Engineer: The surface this 72-residue minibinder covers is a strand edge with its neighbouring helices and loops, on a TPM domain-containing protein from Roseibacillus persicicus.

Target: MKKAKEERKKVYAAKRFARGAMMCPSCLYTLDESVEACPKCKFSGQIAVQKFPFPAPPLGPVLDPNNYLSEEEKSAVTKKVLKLQKRFPQVRFYNCVVPLGEEVNLREFGFWLFNASQVKEGDSAKSFGILLLVDPKERMISVTVGYGMEVVVTDSEWTRICQDSRDLFYRQKYGQGIETFLNRTFDVLSERALAMQKEVKR

Starting binder, our first working design: MTKEELRKKTKEEVWKEVFKEFEKAGLDPNYPSAQYEFDIDPDDDKEGVVVPSISKKTREELRSRILKLLFR

Co-folded model of the target and the binder:
């Protein structure tokens, strides 16, 4: 009983900022491998939990607590997510519209939400997880991805996907913006799948 | 296990295999930090903020195996 609870907390504390160079999501400081917390600003998974001292909502196709999406839009996004996941069964799309305000660091919130939330399929599904956050108050978007997606889709491809969708978010067409994001991500994944298929046949 | 049974592996089984690949590489797959942050103003030509979570070298080392698992 106590052992299982301690093991769950240990999971949050395990090898946070993994092997190889990476950046702190809070302060952008370049990290050496195997650190448990940012040496500059002390950010860690434990600090994120302290900054967001409430239960993380479960992730699913749509999280829109302030109803920036109509019910029709929520349904359309959900249907598109399920359709795309049928084509790529390992990929999970999580879409979230939340007005966070300037006091909340969007990168810290995305890090916390993605890591702290429970997902239906369990934590291993997050390796190919894609969390789109839309902050209509600060007029920002972010994408937080699992290691699998980071390996498969390049930084410049994510940049282009976001650029292709941001005009719709600016015009407050949140459902269409999310669907465009999903379509462009699907295009990249489809190109990658086709390229992999051609390599095998050679 | 037969070749047919292996071909019918659930997505959950594939996810567990991917988890193990990241553990072997010394990564904690529960802690993604790759993030891409943008202002939504279309007149803003800022490239955005990129926060990688694994090095380019490690991504290249894992790419072939991860692609096979993703698109099997």
């Amino acid at each position: 009983m106590k052992k299982a609870k301690e093991e769950r907390k240990k999971v949050y504390a395990a090898k946070r900022f993994a092997r190889g160079a990476m950046m702190c999501p809070s302060c952008l400081y370049t990290l050496d491998e195997s650190v448990e917390a940012c040496p500059k600003c002390k950010f860690s998974g434990q600090i994120a939990v302290q900054k967001f001292p409430f239960p993380a909502p479960p992730l699913g196709p749509v999280l829109d607590p302030n109803n920036y999406l109509s019910e029709e839009e929520k349904s359309a996004v959900t249907k598109k997510v399920l359709k795309l996941q049928k084509r790529f069964p390992q990929v999970r799309f999580y879409n979230c519209v939340v007005p966070l305000g300037e006091e909340v660091n969007l990168r810290e919130f995305g890090f916390w939400l993605f890591n702290a939330s429970q997902v239906k399929e369990g934590d291993s599904a997050k390796s190919f997880g894609i969390l789109l956050l839309v902050d209509p108050k600060e007029r920002m978007i972010s994408v937080t991805v699992g290691y699998g997606m980071e390996v498969v889709v390049t930084d410049s491809e994510w940049t282009r996907i976001c650029q292709d969708s941001r005009d719709l978010f600016y015009r407050q067409k949140y459902g269409q913006g999310i669907e465009t994001f999903l379509n462009r991500t699907f295009d990249v994944l489809s190109e990658r799948a086709l390229a992999m298929q051609k390599e095998v046949k050679r | 296990m037969t070749k047919e049974e292996l071909r019918k592996k659930t997505k959950e089984e594939v996810w567990k295999e991917v988890f193990k690949e990241f553990e072997k590489a010394g990564l904690d797959p529960n802690y993604p930090s790759a993030q891409y942050e943008f202002d939504i103003d279309p007149d803003d030509d800022k490239e955005g903020v990129v926060v990688p979570s694994i090095s380019k070298k490690t991504r290249e080392e894992l790419r072939s195996r991860i692609l096979k698992l993703l698109f099997r």

Analyst: Every structure and binding outcome we discuss is a computational prediction, not a measurement.

Engineer: Do the binder mutations V51T and R59G undermine the working design?

Analyst: Yes, predicted binding weakens. Thr51 keeps valine's contacts with target Met23 and Pro25, but Gly59, in the second helix, loses the salt bridge to target Asp155 and the packing against Glu150. That seems the likelier cause, though neither mutation appears alone.

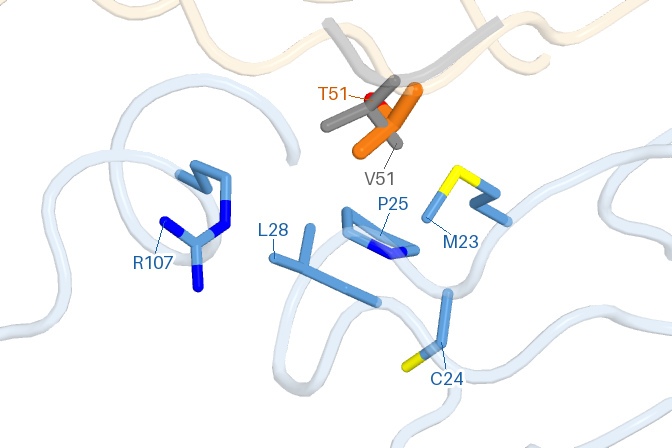
V51T, old side chain gray and new orange, with target residues including Met23 and Pro25 in blue. Each close-up shows one of several predicted models, with close polar atoms joined by dashes; the discussion ignores those that don't recur across predictions.

Engineer: Is F22M with R59T enhancing, neutral or detrimental for affinity?

Analyst: Detrimental, as modelled. In the first helix, Met22 keeps target Tyr147 but loses the ring's contacts with Gly148 and Val151. Thr59 also gives up the bridge to target Asp155, so both may contribute.

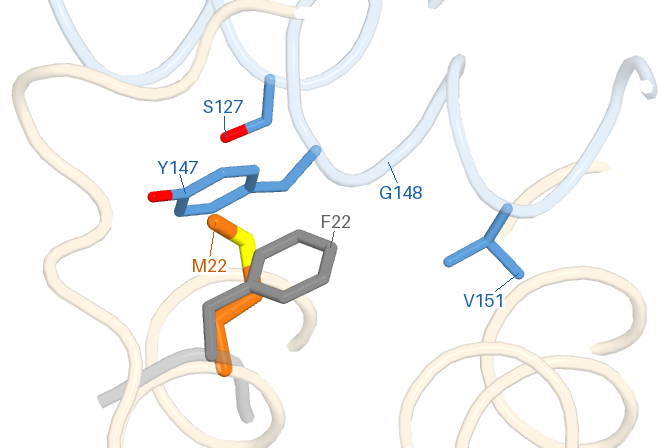
F22M beside target Tyr147, Gly148 and Val151.

Engineer: How do you rate K11E with R63D?

Analyst: Harmful, by prediction. Glu11, in the first helix, turns a like-charge pairing with target Arg92 into a salt bridge. In the second, however, Asp63 loses arginine's hydrogen bond to the target's Val151 backbone and most of its packing there, which may outweigh that gain.

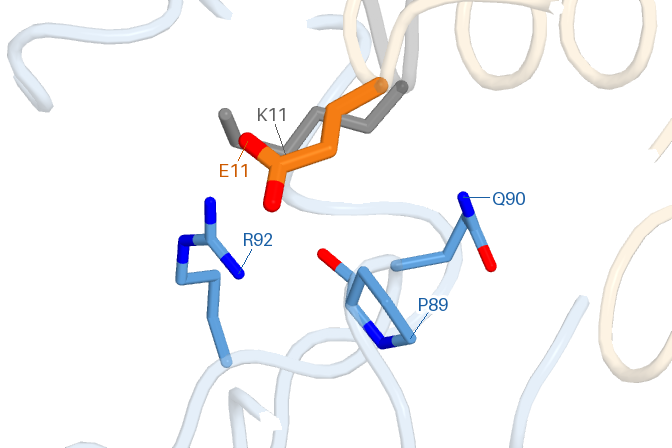
K11E beside target Pro89, Gln90 and Arg92.

Engineer: Would the variant with E37Q and F71R bind less well?

Analyst: No, it is expected to bind about as well. Gln37, on the first strand, keeps its packing without the salt bridge to target Arg107. Near the binder's end, Arg71 abandons phenylalanine's contacts with target Phe88, Leu189, Arg192 and Ala193. The contacts don't explain why these losses are tolerated.

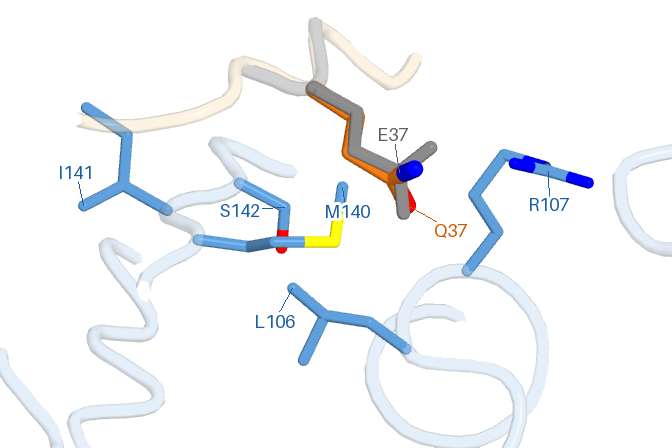
E37Q beside target Arg107, Met140 and Ser142.

Engineer: Tighter or looser after A25L?

Analyst: Neither, in the prediction. Ala25, in the binder's first helix, has no steady target contact, and the longer leucine only grazes target Arg19.

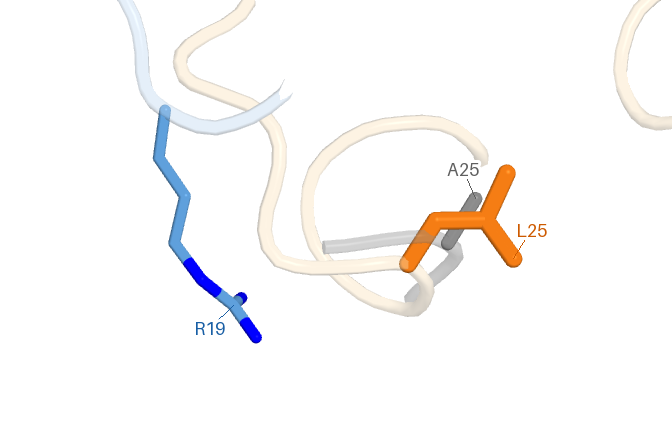
A25L beside target Arg19.

Engineer: Does N30Y undermine the working design?

Analyst: No, predicted binding keeps pace. Asparagine and tyrosine alike just brush target Asn115 and Asp123 from this loop, so the ring apparently buries little extra surface.

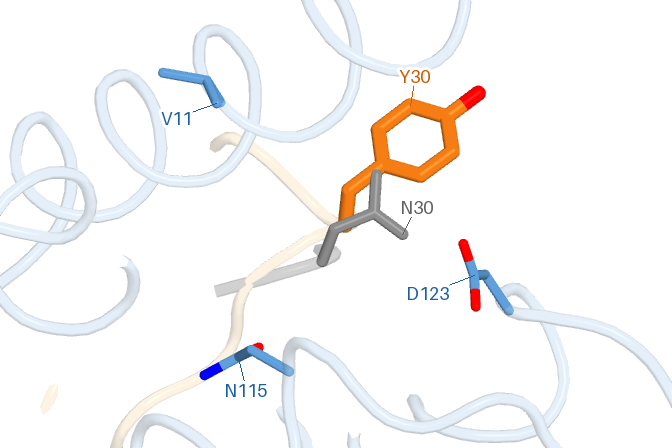
N30Y beside target Val11, Asn115 and Asp123.

Engineer: How would you classify R63A with L70E?

Analyst: Strongly detrimental to computed affinity. Ala63 loses the hydrogen bond to target Val151. Further along the second helix, Glu70 loses leucine's packing against target Phe128 and Val152, a greasy patch probably unsuited to a charge. Binder Trp15 also loses its hydrogen bond to target Gln90.

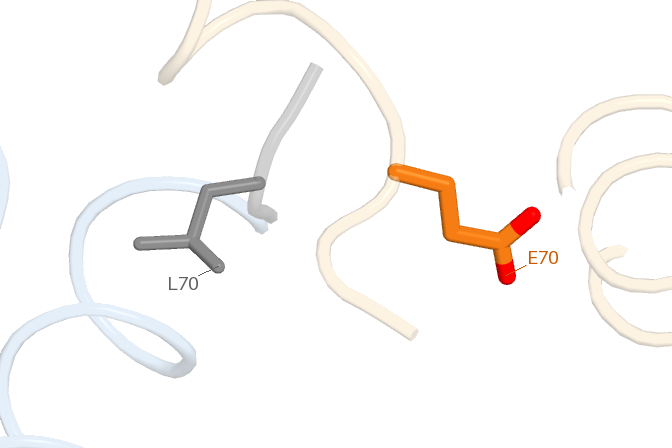
L70E, with the old binder laid onto the new pose and no target residue near enough to draw.

Engineer: What is your rating of Q35G with L62E?

Analyst: Very harmful, the prediction suggests. Binder Gln35, on the first strand, normally hydrogen-bonds to target Thr144 and the Arg107 backbone, whereas binder Leu62 hardly reaches target Val151. Glycine removes that bonding side chain and may loosen the strand, but the variant cannot be placed reliably, so its contacts are unknown.

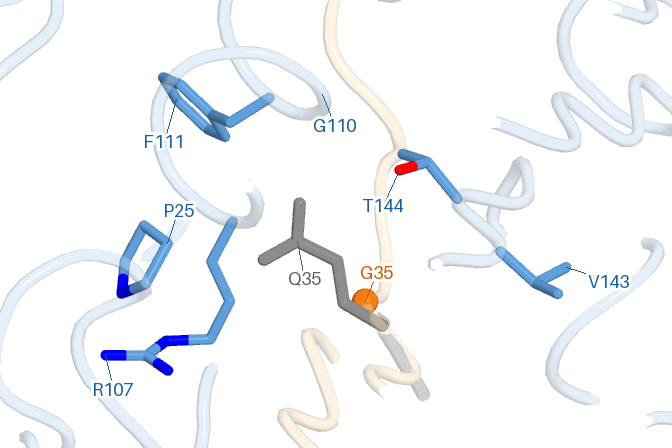
Q35G with target Arg107, Phe111 and Thr144.

Engineer: Would V50A bind less well?

Analyst: No, about as well, as modelled. On the second strand, alanine still rests against target Asp155, so valine's extra bulk seems dispensable.

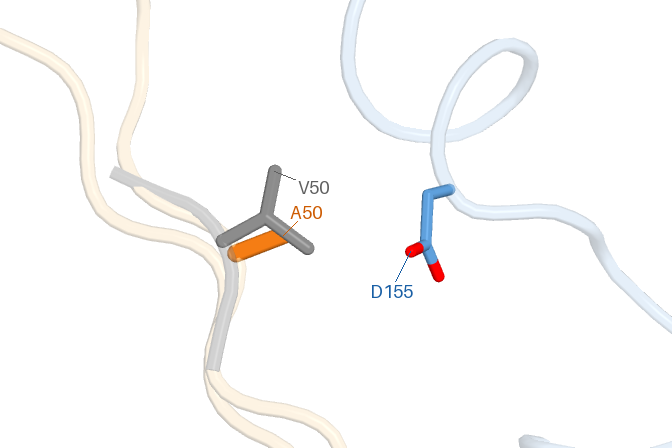
V50A beside target Asp155.

Engineer: Tighter or looser with P42V and T58W?

Analyst: Neither, really, by prediction. In its loop, Val42 trades proline's packing against target Asp167 and Tyr170 for a backbone hydrogen bond to Arg166. Trp58 reaches target Arg19, where threonine has no steady partner. Gains and losses may cancel.

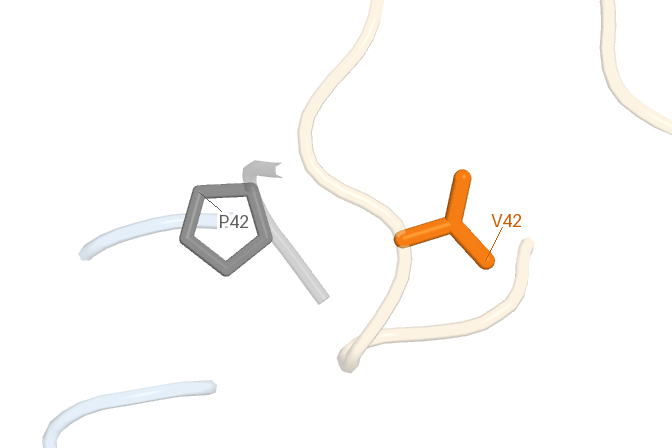
P42V, with the old binder laid onto the new pose and no target residue near enough to draw.

Engineer: Does P32Q undermine what the working design does well?

Analyst: No, it builds on it, improving predicted binding. This loop position keeps its backbone hydrogen bond to target Asn115 and adds bonds to Ser127 and the Tyr147 backbone. Glutamine's amide can donate and accept hydrogen bonds, unlike proline's ring, which plausibly explains the gain. P32Q joins the working design.

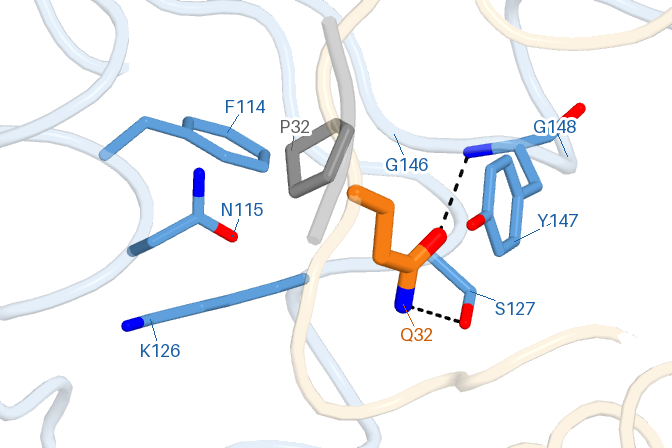
P32Q beside target Asn115, Ser127 and Tyr147.

Engineer: Enhancing, neutral or detrimental: L27F with D28L?

Analyst: Detrimental to predicted affinity. In the same loop, Phe27 adds target Arg19 and Gly20 to its Tyr147 contact, but Leu28 loses the backbone hydrogen bond that aspartate now makes to target Tyr147. The loop may sit differently.

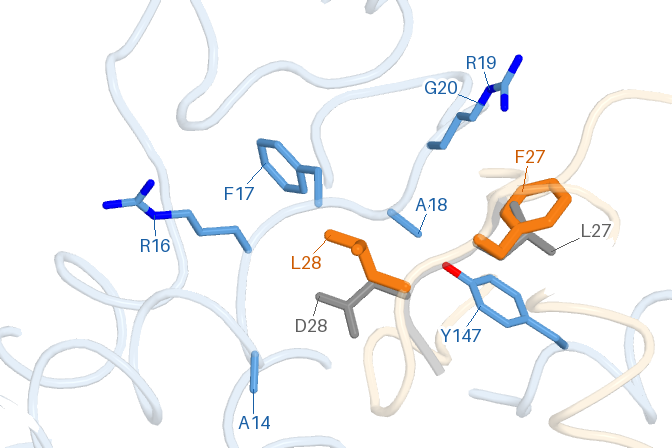
L27F and D28L beside target Phe17, Arg19, Gly20 and Tyr147.

Engineer: How does L27F rate when paired with F22H?

Analyst: Very harmful, as computed. His22 loses phenylalanine's contacts with target Ser127 and Gly148, while Phe27 leaves target Tyr147 for Arg19 and Gly20. Binder Asp28 and Gln32 both lose hydrogen bonds to that tyrosine, suggesting a disturbed network. Neither mutation can be blamed alone.

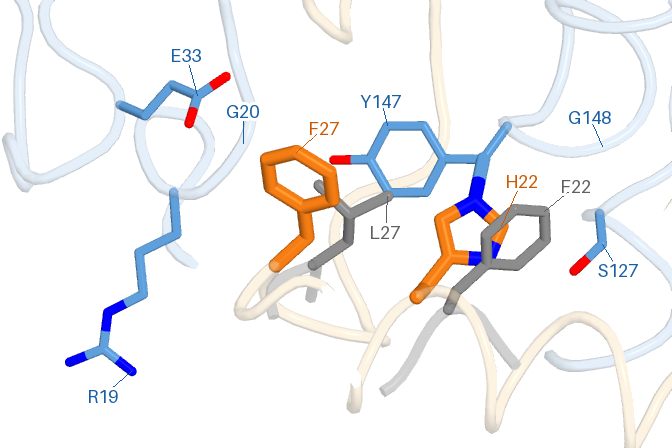
F22H and L27F beside target Arg19, Ser127 and Tyr147.

Engineer: Would L70R bind less well?

Analyst: Yes, far less well, in the prediction. Binder Leu70 lies against target Phe128, Met149 and Val152; arginine gives up all that for a backbone hydrogen bond to target Gln90. With the earlier glutamate variant, this suggests that the patch rejects either charge.

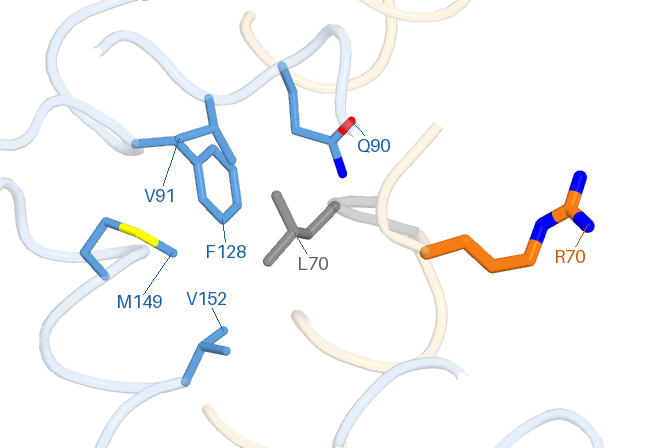
L70R with target Gln90, Phe128, Met149 and Val152.

Engineer: Tighter or looser after F38I and I40M?

Analyst: Tighter, as modelled. Both positions keep their backbone pairing, with target Ile141 and Arg139 respectively. On the first strand, Ile38 shifts its packing from target Thr159 and Cys162 to Gln163 and Arg166. Just beyond, Met40 releases target Arg166 but retains Phe169 and Tyr170. The reshaped hydrophobic pair may fit better, though the credit can't be divided. Both join the working design.

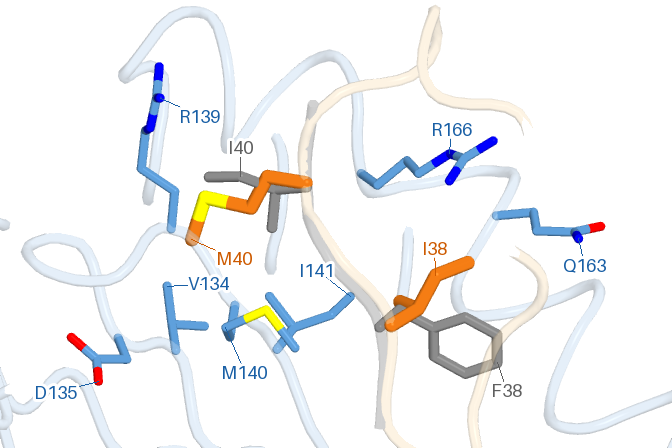
F38I and I40M beside target Arg139, Ile141, Gln163 and Arg166.

Engineer: Do D28N and R63S undermine that design?

Analyst: Yes, expected binding falls. Asn28 keeps the backbone bond to target Tyr147 and adds contact with Arg16, but Ser63 scarcely reaches target Val151. As with aspartate and alanine there, losing arginine's long side chain may be the cost.

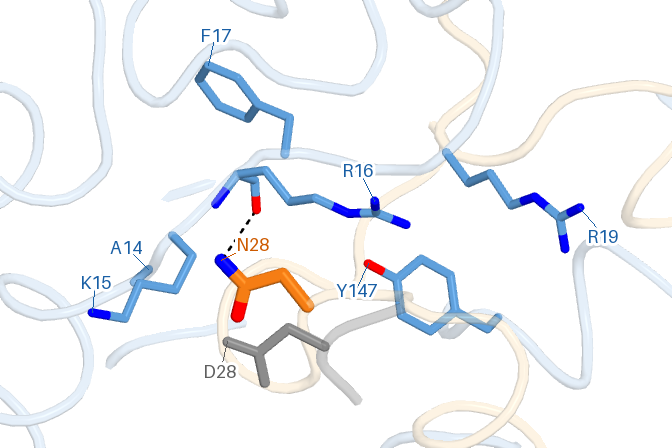
D28N beside target Arg16 and Tyr147.

Engineer: How would you classify K11Q?

Analyst: Neutral for predicted affinity. Gln11 removes a positive charge near target Arg92 and hydrogen-bonds to it and to the Pro89 backbone. Those bonds may merely replace bonds to water, and the mutation isn't kept.

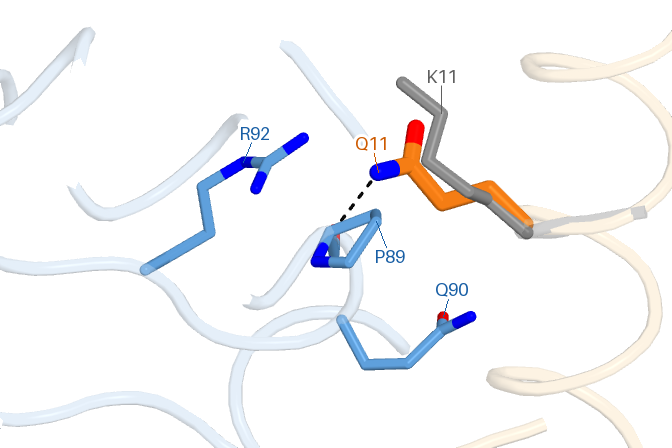
K11Q beside target Pro89, Gln90 and Arg92.

Engineer: How do you rate R59K?

Analyst: Most likely neutral, as computed. Lysine loses arginine's packing against target Val151 but keeps the Asp155 salt bridge and adds one to Glu150. Set beside the glycine and threonine variants, this suggests that positive charge is what matters. The working design keeps Arg59.

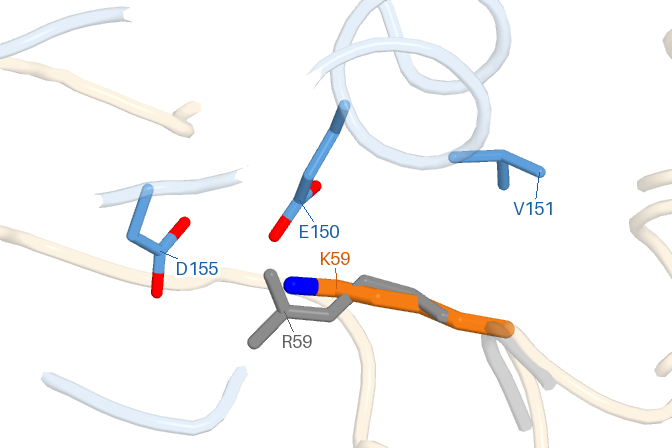
R59K beside target Glu150, Val151 and Asp155.

Engineer: Which design comes out best overall?

Analyst: The one carrying P32Q, F38I and I40M. It is predicted to bind far better than the start, with a confidently modelled interface.

Its sequence: MTKEELRKKTKEEVWKEVFKEFEKAGLDPNYQSAQYEIDMDPDDDKEGVVVPSISKKTREELRSRILKLLFR

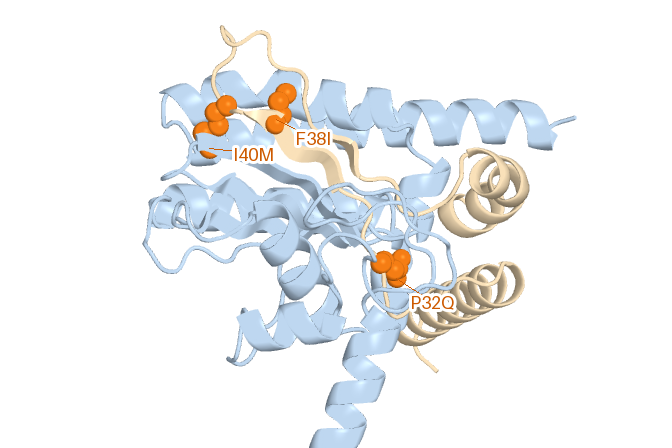
The final complex, target pale blue and binder pale orange, with P32Q, F38I and I40M as orange spheres.

Engineer: So what does this target want from a binder?

Analyst: The predictions favor a binder strand paired with the target's edge from Arg139 to Val145, carrying hydrophobic Ile38 and Met40 together and probably a hydrogen-bonding Gln35. Around target Tyr147, they favor an amide at binder position 32 and, less certainly, aromatic Phe22 and aliphatic Leu27. On the binder's second helix, they favor hydrophobic Leu70 against target Phe128 and Val152, a positive residue at 59 facing target Asp155, and long Arg63 against target Val151, though the last two rest largely on paired mutations.

They argue against a charge at binder position 70, short side chains at 59 or 63, Q35G combined with L62E, and loop changes that break hydrogen bonds to target Tyr147.